# Editing a minibinder against a phage tail protein

The starting design is an 84-residue minibinder that lays its strands across a phage tail protein from Burkholderiaceae, with its first helix against a neighbouring patch.

Target: MTDTKAEITKRLAVLVGLEVSWVSHAGDMLTMQFGPQRRHTLRGREREDGAWALHVQCDWRIERDGRAASSREDLRGADEKAHDTATRLHGMLVGQGPIKVEKLSAYDTGGMVIVLSRGYRLEVVPDGIEDDEDWRFFAPGIDAAHLVIEGGKVAAESFD

Starting design: MSEELKELLKEQVEFVLELIKEMKEKKLQSPPPNFALTGTVDDEDISVELFAMRSGGEVHYIVNVQVGDKFVELNEEEAKELVK

The two are predicted to dock like this:
Amino acid sequence: MTDTKAEITKRLAVLVGLEVSWVSHAGDMLTMQFGPQRRHTLRGREREDGAWALHVQCDWRIERDGRAASSREDLRGADEKAHDTATRLHGMLVGQGPIKVEKLSAYDTGGMVIVLSRGYRLEVVPDGIEDDEDWRFFAPGIDAAHLVIEGGKVAAESFD
Amino acid sequence: MSEELKELLKEQVEFVLELIKEMKEKKLQSPPPNFALTGTVDDEDISVELFAMRSGGEVHYIVNVQVGDKFVELNEEEAKELVK
Repeated sequence: MTDTKAEITKRLAVLVGLEVSWVSHAGDMLTMQFGPQRRHTLRGREREDGAWALHVQCDWRIERDGRAASSREDLRGADEKAHDTATRLHGMLVGQGPIKVEKLSAYDTGGMVIVLSRGYRLEVVPDGIEDDEDWRFFAPGIDAAHLVIEGGKVAAESFD
Repeated sequence: MSEELKELLKEQVEFVLELIKEMKEKKLQSPPPNFALTGTVDDEDISVELFAMRSGGEVHYIVNVQVGDKFVELNEEEAKELVK
């Protein structure tokens, strides 16, 4: 039996105390990584990954000290606009010194809030559309099931 | 863009296309995390990032390419054309 709020809370608890270590995007999807970037070799090539990754395909907003800093709309439109937004967010959350996860809370509707140091707050709100992925959370390079929120609920593949 | 820079870019995109092929062959249900290859030629930075997105029951691959201050987002077919 899956309790959406409880499962999200359980899976994301590992983030508390970790730093935001990468911010990027793909299309209008926000991507973030947490924990130290670790160097790996893959087929003779170096790569770096944080310990954990978050991909957000649904609505989100970032505030600082209660004031809007960015939201999903900033990734929509031309590729250059989306890239500029991701670059700015990376500079804010990674480039200005450590930003750590202080607290996590989750909603029964599949959303969640990550409270970050220096007054930053990320809120993720599922679009709630049946059969569409909202967001996912996983450990890069680890062969384990990703936590996947689909239609505002924990998808069955989260337990594979 | 110099020939050396073009060759590095081609190499990195070819590597990413091999990763995509492997993910398809293994029928991975969960796409890989952020993946970035970086490099520098004559003080010009290159970054090639791979993302996989699930939408409508299908997996779509996005290859983000940055060369200096220029950025382009490619789908799988566009990435294949780049390395032809």

Residues are the binder's unless marked as the target's. F51, M53 and I62 cover target A26, while F15, L19 and E22 meet target L42, R43 and R45. All structures and changes in binding here are computed, not measured. Each candidate edits the best design so far, called the reference, and is compared with it.

## 1. What does M53I do?

M53, on strand 2, rests against target A26, M29 and Q57. The candidate matches the reference in silico. The shorter, branched isoleucine keeps only target M29, suggesting that the other contacts matter little.

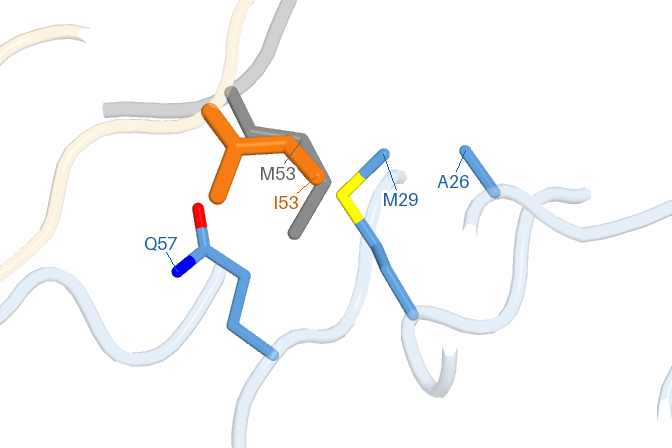
M53I beside target A26, M29 and Q57, with the old side chain gray, the new one orange and target residues blue. These views use one predicted model apiece and draw its polar contacts as dashes; the description keeps to bonds found in a majority of the models.

## 2. How does Q29Y fare?

Loop residue Q29 grazes target E157 and D160. In silico, the edit makes no real difference. Tyrosine finds no lasting partner, so its ring probably adds little.

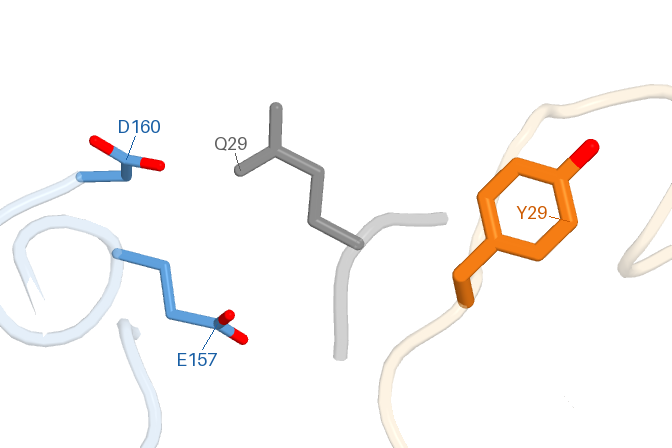
Q29Y with target E157 and D160.

## 3. What follows from Q12M+I62T?

Helix residue Q12 brushes target R45, and I62 on strand 3 sits against target A26. The pair underperforms in silico. M12 stays marginal, T62 hardly reaches target A26, and several helix contacts disappear. Reduced nonpolar cover may contribute, though neither edit is tested alone.

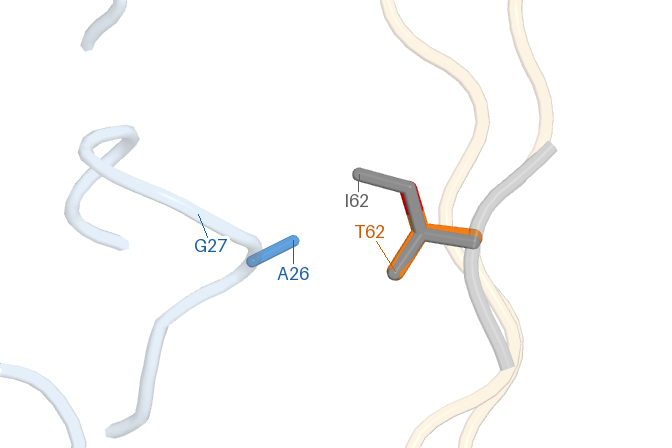
I62T with target A26 and G27.

## 4. What about E11K+E22L?

On the first helix, E11 skims target R45 and E22 forms a salt bridge with target R43. This candidate underperforms in silico. Neither replacement holds a contact, and the pose shifts. Removing acids beside these arginines plausibly loosens the helix.

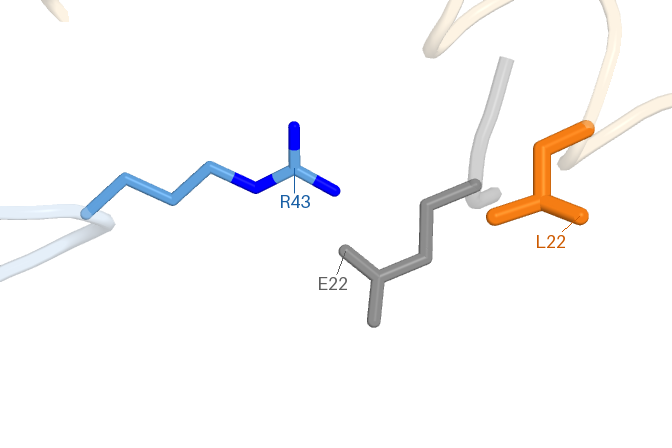
E22L with target R43.

## 5. How does Q29H+E73K compare?

Q29 lies at the interface's edge. E73, on strand 4, hydrogen-bonds to the target G27 backbone but sits near the like-charged target D79. In silico, the combination underperforms. H29 remains peripheral, and K73 trades the hydrogen bond for a salt bridge with target D79. That attractive pairing leaves the result unexplained.

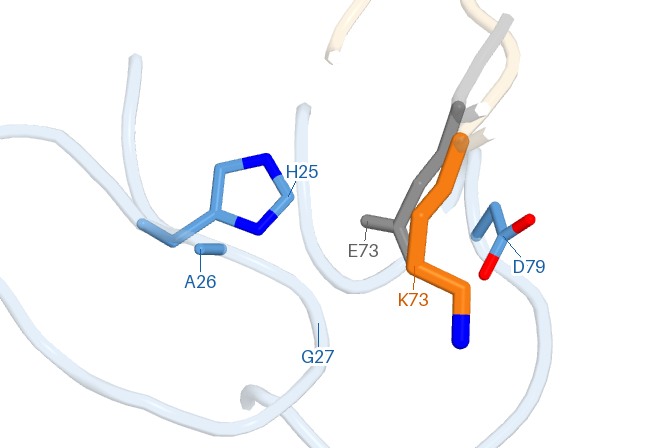
E73K with target H25, A26, G27 and D79.

## 6. What happens with E22A+E73Y?

These edits replace the acids contacting target R43 and G27. The candidate underperforms by a wide margin in silico. No reliable pose emerges, so neither the contacts nor each edit's share can be read.

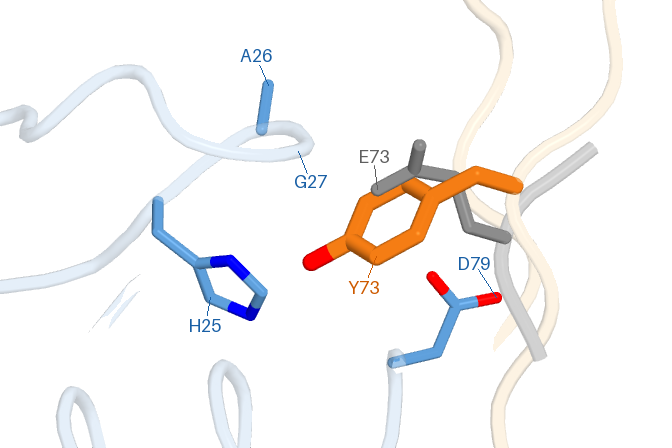
E73Y with target H25, A26, G27 and D79.

## 7. What does A36R change?

A36, on strand 1, only brushes target E46 and R47. The edit outperforms the reference in silico and is carried forward. Arginine lies against target W22, hydrogen-bonds to target Q37, and engages target E48 through both a salt bridge and backbone pairing. A long cationic side chain likely suits this mix of aromatic, polar and acidic neighbours.

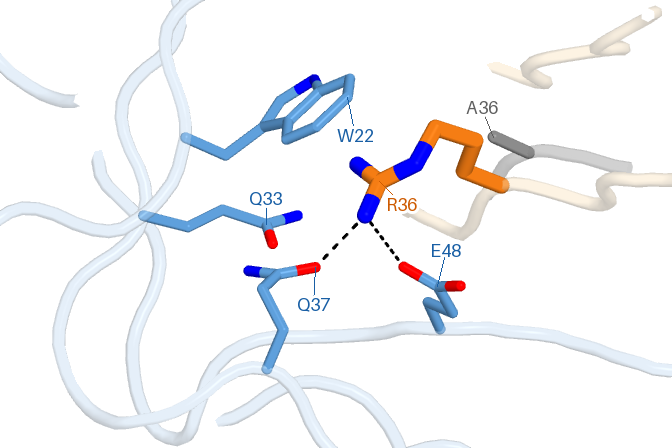
A36R with target W22, Q33, Q37 and E48.

## 8. Where does F15E+E73Q lead?

F15 nestles among target L42, R43 and R45, while E73 bonds to target G27. Together the edits underperform in silico. Q73 keeps that bond, and E15 pairs with target R43 but leaves target L42. R36 also loses its backbone pairing. The new salt bridge may not replace the ring's packing.

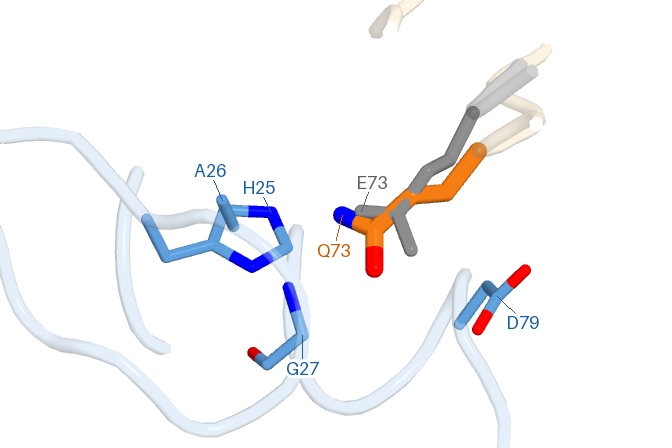
E73Q with target H25, A26, G27 and D79.

## 9. How does P32A+E49W fare?

Loop residue P32 grazes target H146, and E49 on strand 2 hydrogen-bonds to target S24. The result in silico is a tie. A32 stays marginal, while W49 leans on target W22, perhaps offsetting the lost bond.

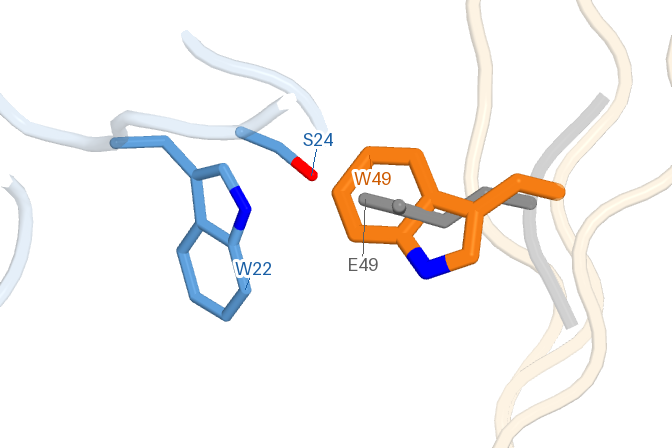
E49W with target W22 and S24.

## 10. What does R36Q do?

R36 links target W22, Q37 and E48. With glutamine there, the design underperforms in silico. Shorter and neutral, Q36 only skims target W22 and E46. This single edit suggests that polarity needs reach or positive charge to work here.

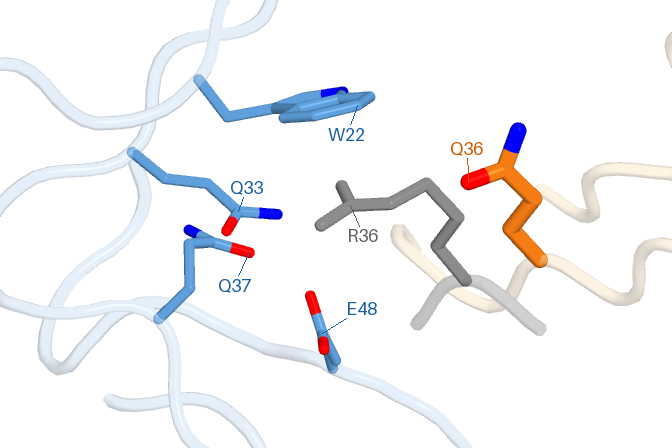
R36Q with target W22, Q33, Q37 and E48.

## 11. What comes of E22F+R36F?

E22 and R36 form salt bridges with target R43 and E48, respectively. The aromatic pair underperforms in silico. F22 rests on target R43, but F36 makes only glancing contact with target E46 and R47. The rings probably cannot make up for the missing polar interactions.

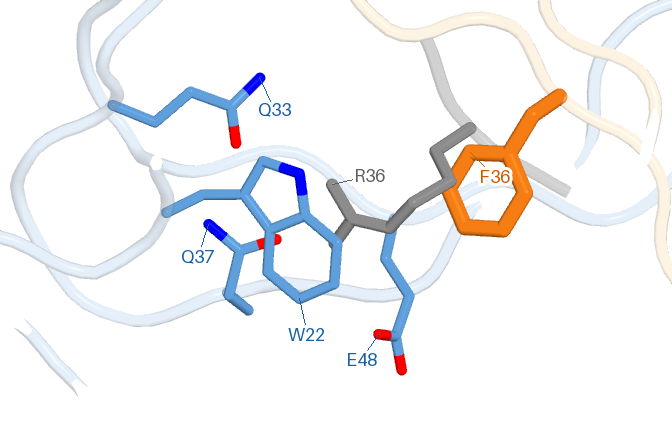
R36F with target W22, Q33, Q37 and E48.

## 12. What about R36F+E73F?

Here the replaced residues are those bonding to target E48 and G27. In silico, the candidate underperforms heavily. F36 again hardly engages. F73 settles on target H25, A26 and D79, while I62, N64 and Q66 lose their holds nearby. Because the previous candidate shares R36F and suffers less, crowding by F73 is a plausible added cost.

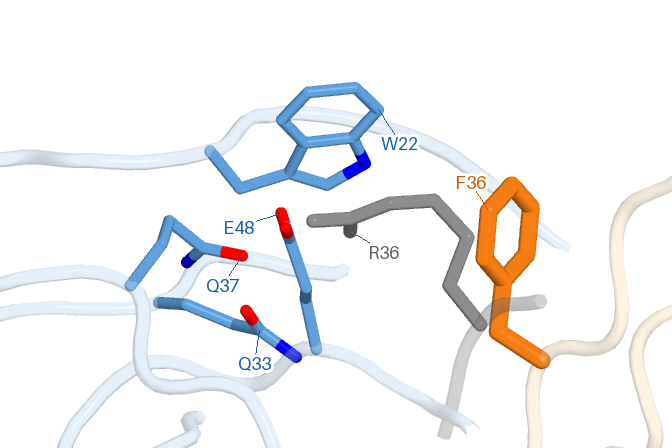
R36F with target W22, Q33, Q37 and E48.

## 13. How does R36K+E49T compare?

R36 touches target W22, Q37 and E48, and E49 bonds to target S24. The candidate draws level with the reference in silico. K36 retains the target W22 and Q37 contacts and the backbone pairing, without the salt bridge. T49 also meets target W22. A long, basic side chain at 36 may matter more than that particular bridge.

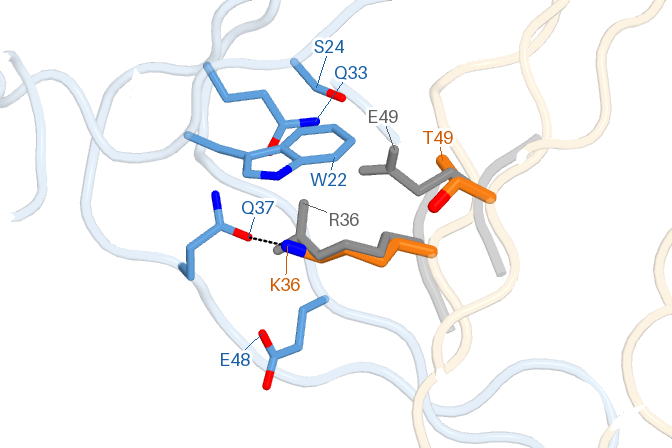
R36K+E49T with target W22, S24, Q33, Q37 and E48.

## 14. What happens with N34E+E73G?

N34, on strand 1, hydrogen-bonds to target H55 and touches target F138, while E73 lies near target D79. This pair outperforms in silico and becomes the reference. E34 bonds to both target Q33 and H55, and the G73 backbone bonds to target D79. The added bond at 34, relief of repulsion without bulk at 73, or both could be responsible.

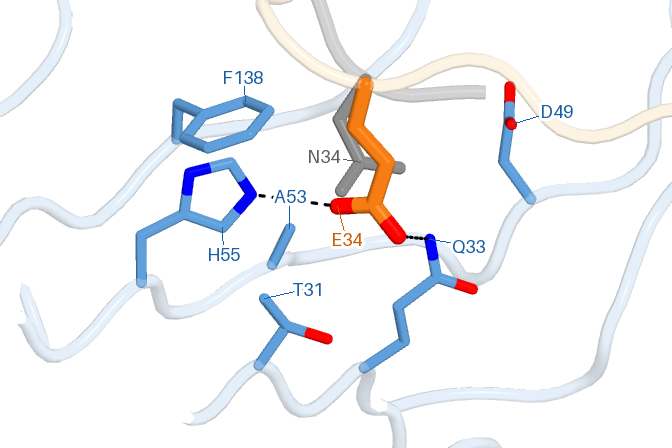
N34E with target T31, Q33, D49, A53, H55 and F138.

## 15. What follows from F35V+T38V?

On strand 1, F35 presses against target L42 and R47, and T38 just reaches target E48. In silico, the candidate outperforms the reference and replaces it. V35 makes little contact, but V38 lies along target E46 and E48 and pairs backbones with target E46. Valine favors strands and may steady this pairing, though the edits' separate effects are unknown.

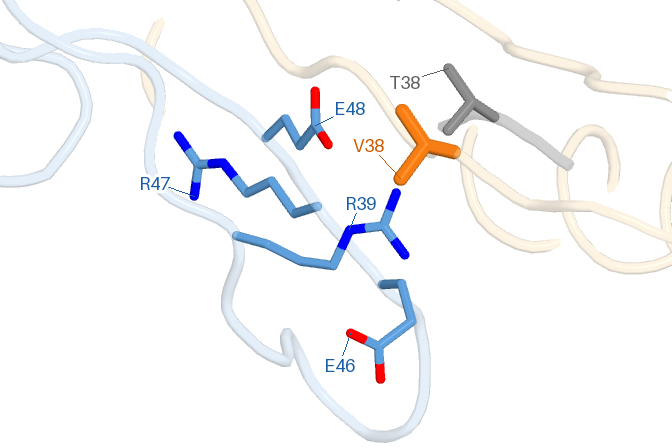
T38V with target R39, E46, R47 and E48.

## 16. Where does S30Y+S55K lead?

Loop residue S30 grazes target D143, and S55 on strand 2 skims target Q57 and D132. Performance in silico is essentially unchanged. K55 stays peripheral, while Y30 covers target A144, A145 and D160 and bonds to the last one's backbone. Why these contacts bring no benefit is unclear.

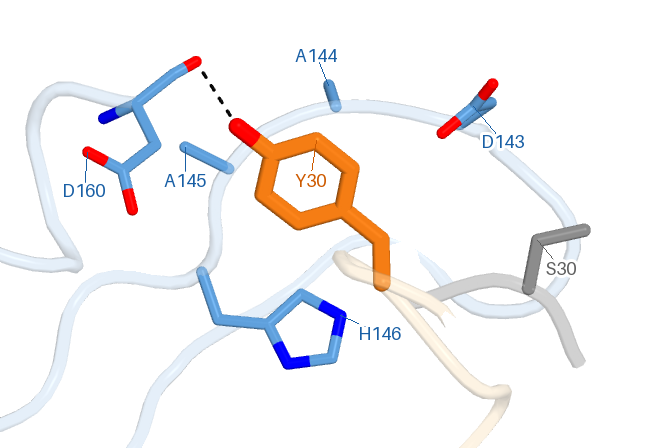
S30Y, with the old binder laid onto the new pose, beside target D143, A144, A145, H146 and D160.

## 17. How does F15V+R36Y fare?

F15 contacts target L42, R43 and R45, and R36 spans target W22, Q37 and E48. The pair underperforms sharply in silico. V15 scarcely reaches target R45, Y36 has no stable partner, and the pose shifts, undoing V38's backbone pairing. Losing both anchors at once is the likely cause.

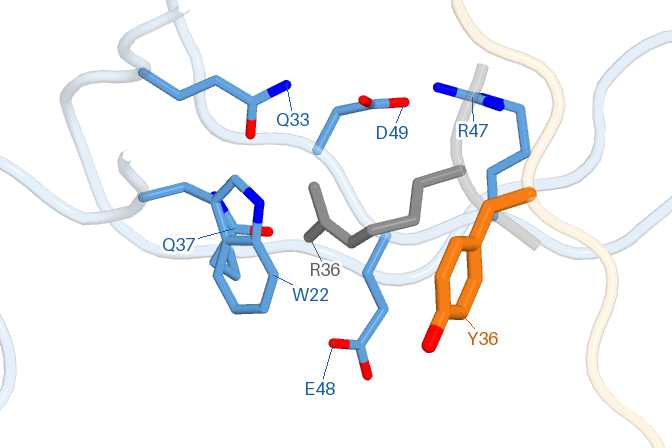
R36Y with target W22, Q33, Q37, R47, E48 and D49.

## 18. What does S55K do alone?

S55 lightly touches target Q57 and D132. The candidate is on a par with the reference in silico. Lysine makes the same faint contacts, with no salt bridge, so its charge probably goes unused.

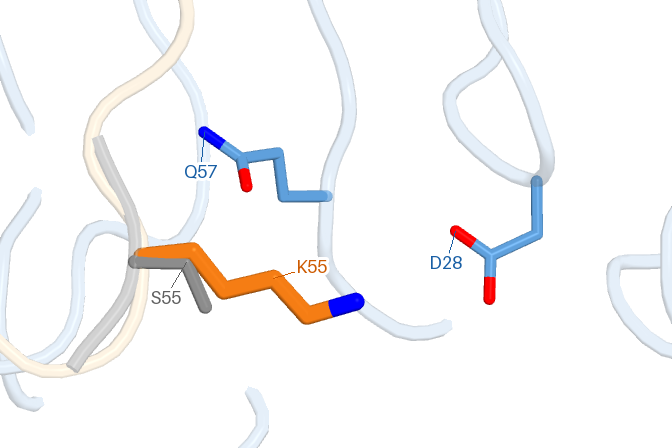
S55K with target D28 and Q57.

## What this target wants

The best design is candidate 15, carrying N34E+F35V+A36R+T38V+E73G. It far outperforms the start in silico, and its interface is predicted with confidence.

Final design: MSEELKELLKEQVEFVLELIKEMKEKKLQSPPPEVRLVGTVDDEDISVELFAMRSGGEVHYIVNVQVGDKFVGLNEEEAKELVK

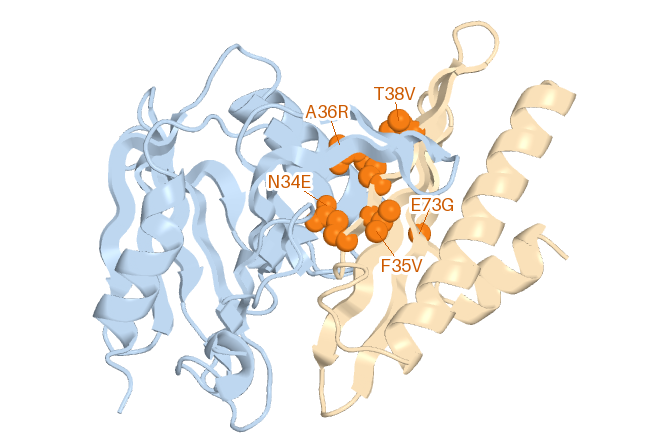
The final complex, with the target pale blue, the binder pale orange and side chains that differ from the start as orange spheres.

The predictions favor a long, basic residue at 36, reaching target W22, Q37 and E48. This is the best-supported preference, since single edits test it. They also favor two combinations: glutamate at 34 with glycine at 73, and valines at 35 and 38, where V38 pairs with the target's backbone.

On the helix, the predictions favor keeping aromatic F15 against target L42, R43 and R45, and acidic E22 beside target R43. Nonpolar I62 also seems worth keeping on target A26, although all three are only edited in pairs. F51, covering target A26, M29, T31 and H55, looks central but is untested, as are P33, R54, N64, Q66 and F71. Positions 29, 30, 32, 49, 53 and 55 appear more tolerant.

The modelled results argue against neutral or aromatic residues at 36, large rings at 73, and stripping acids from the helix beside the target's arginines. An extra contact or salt bridge alone does not ensure stronger predicted binding.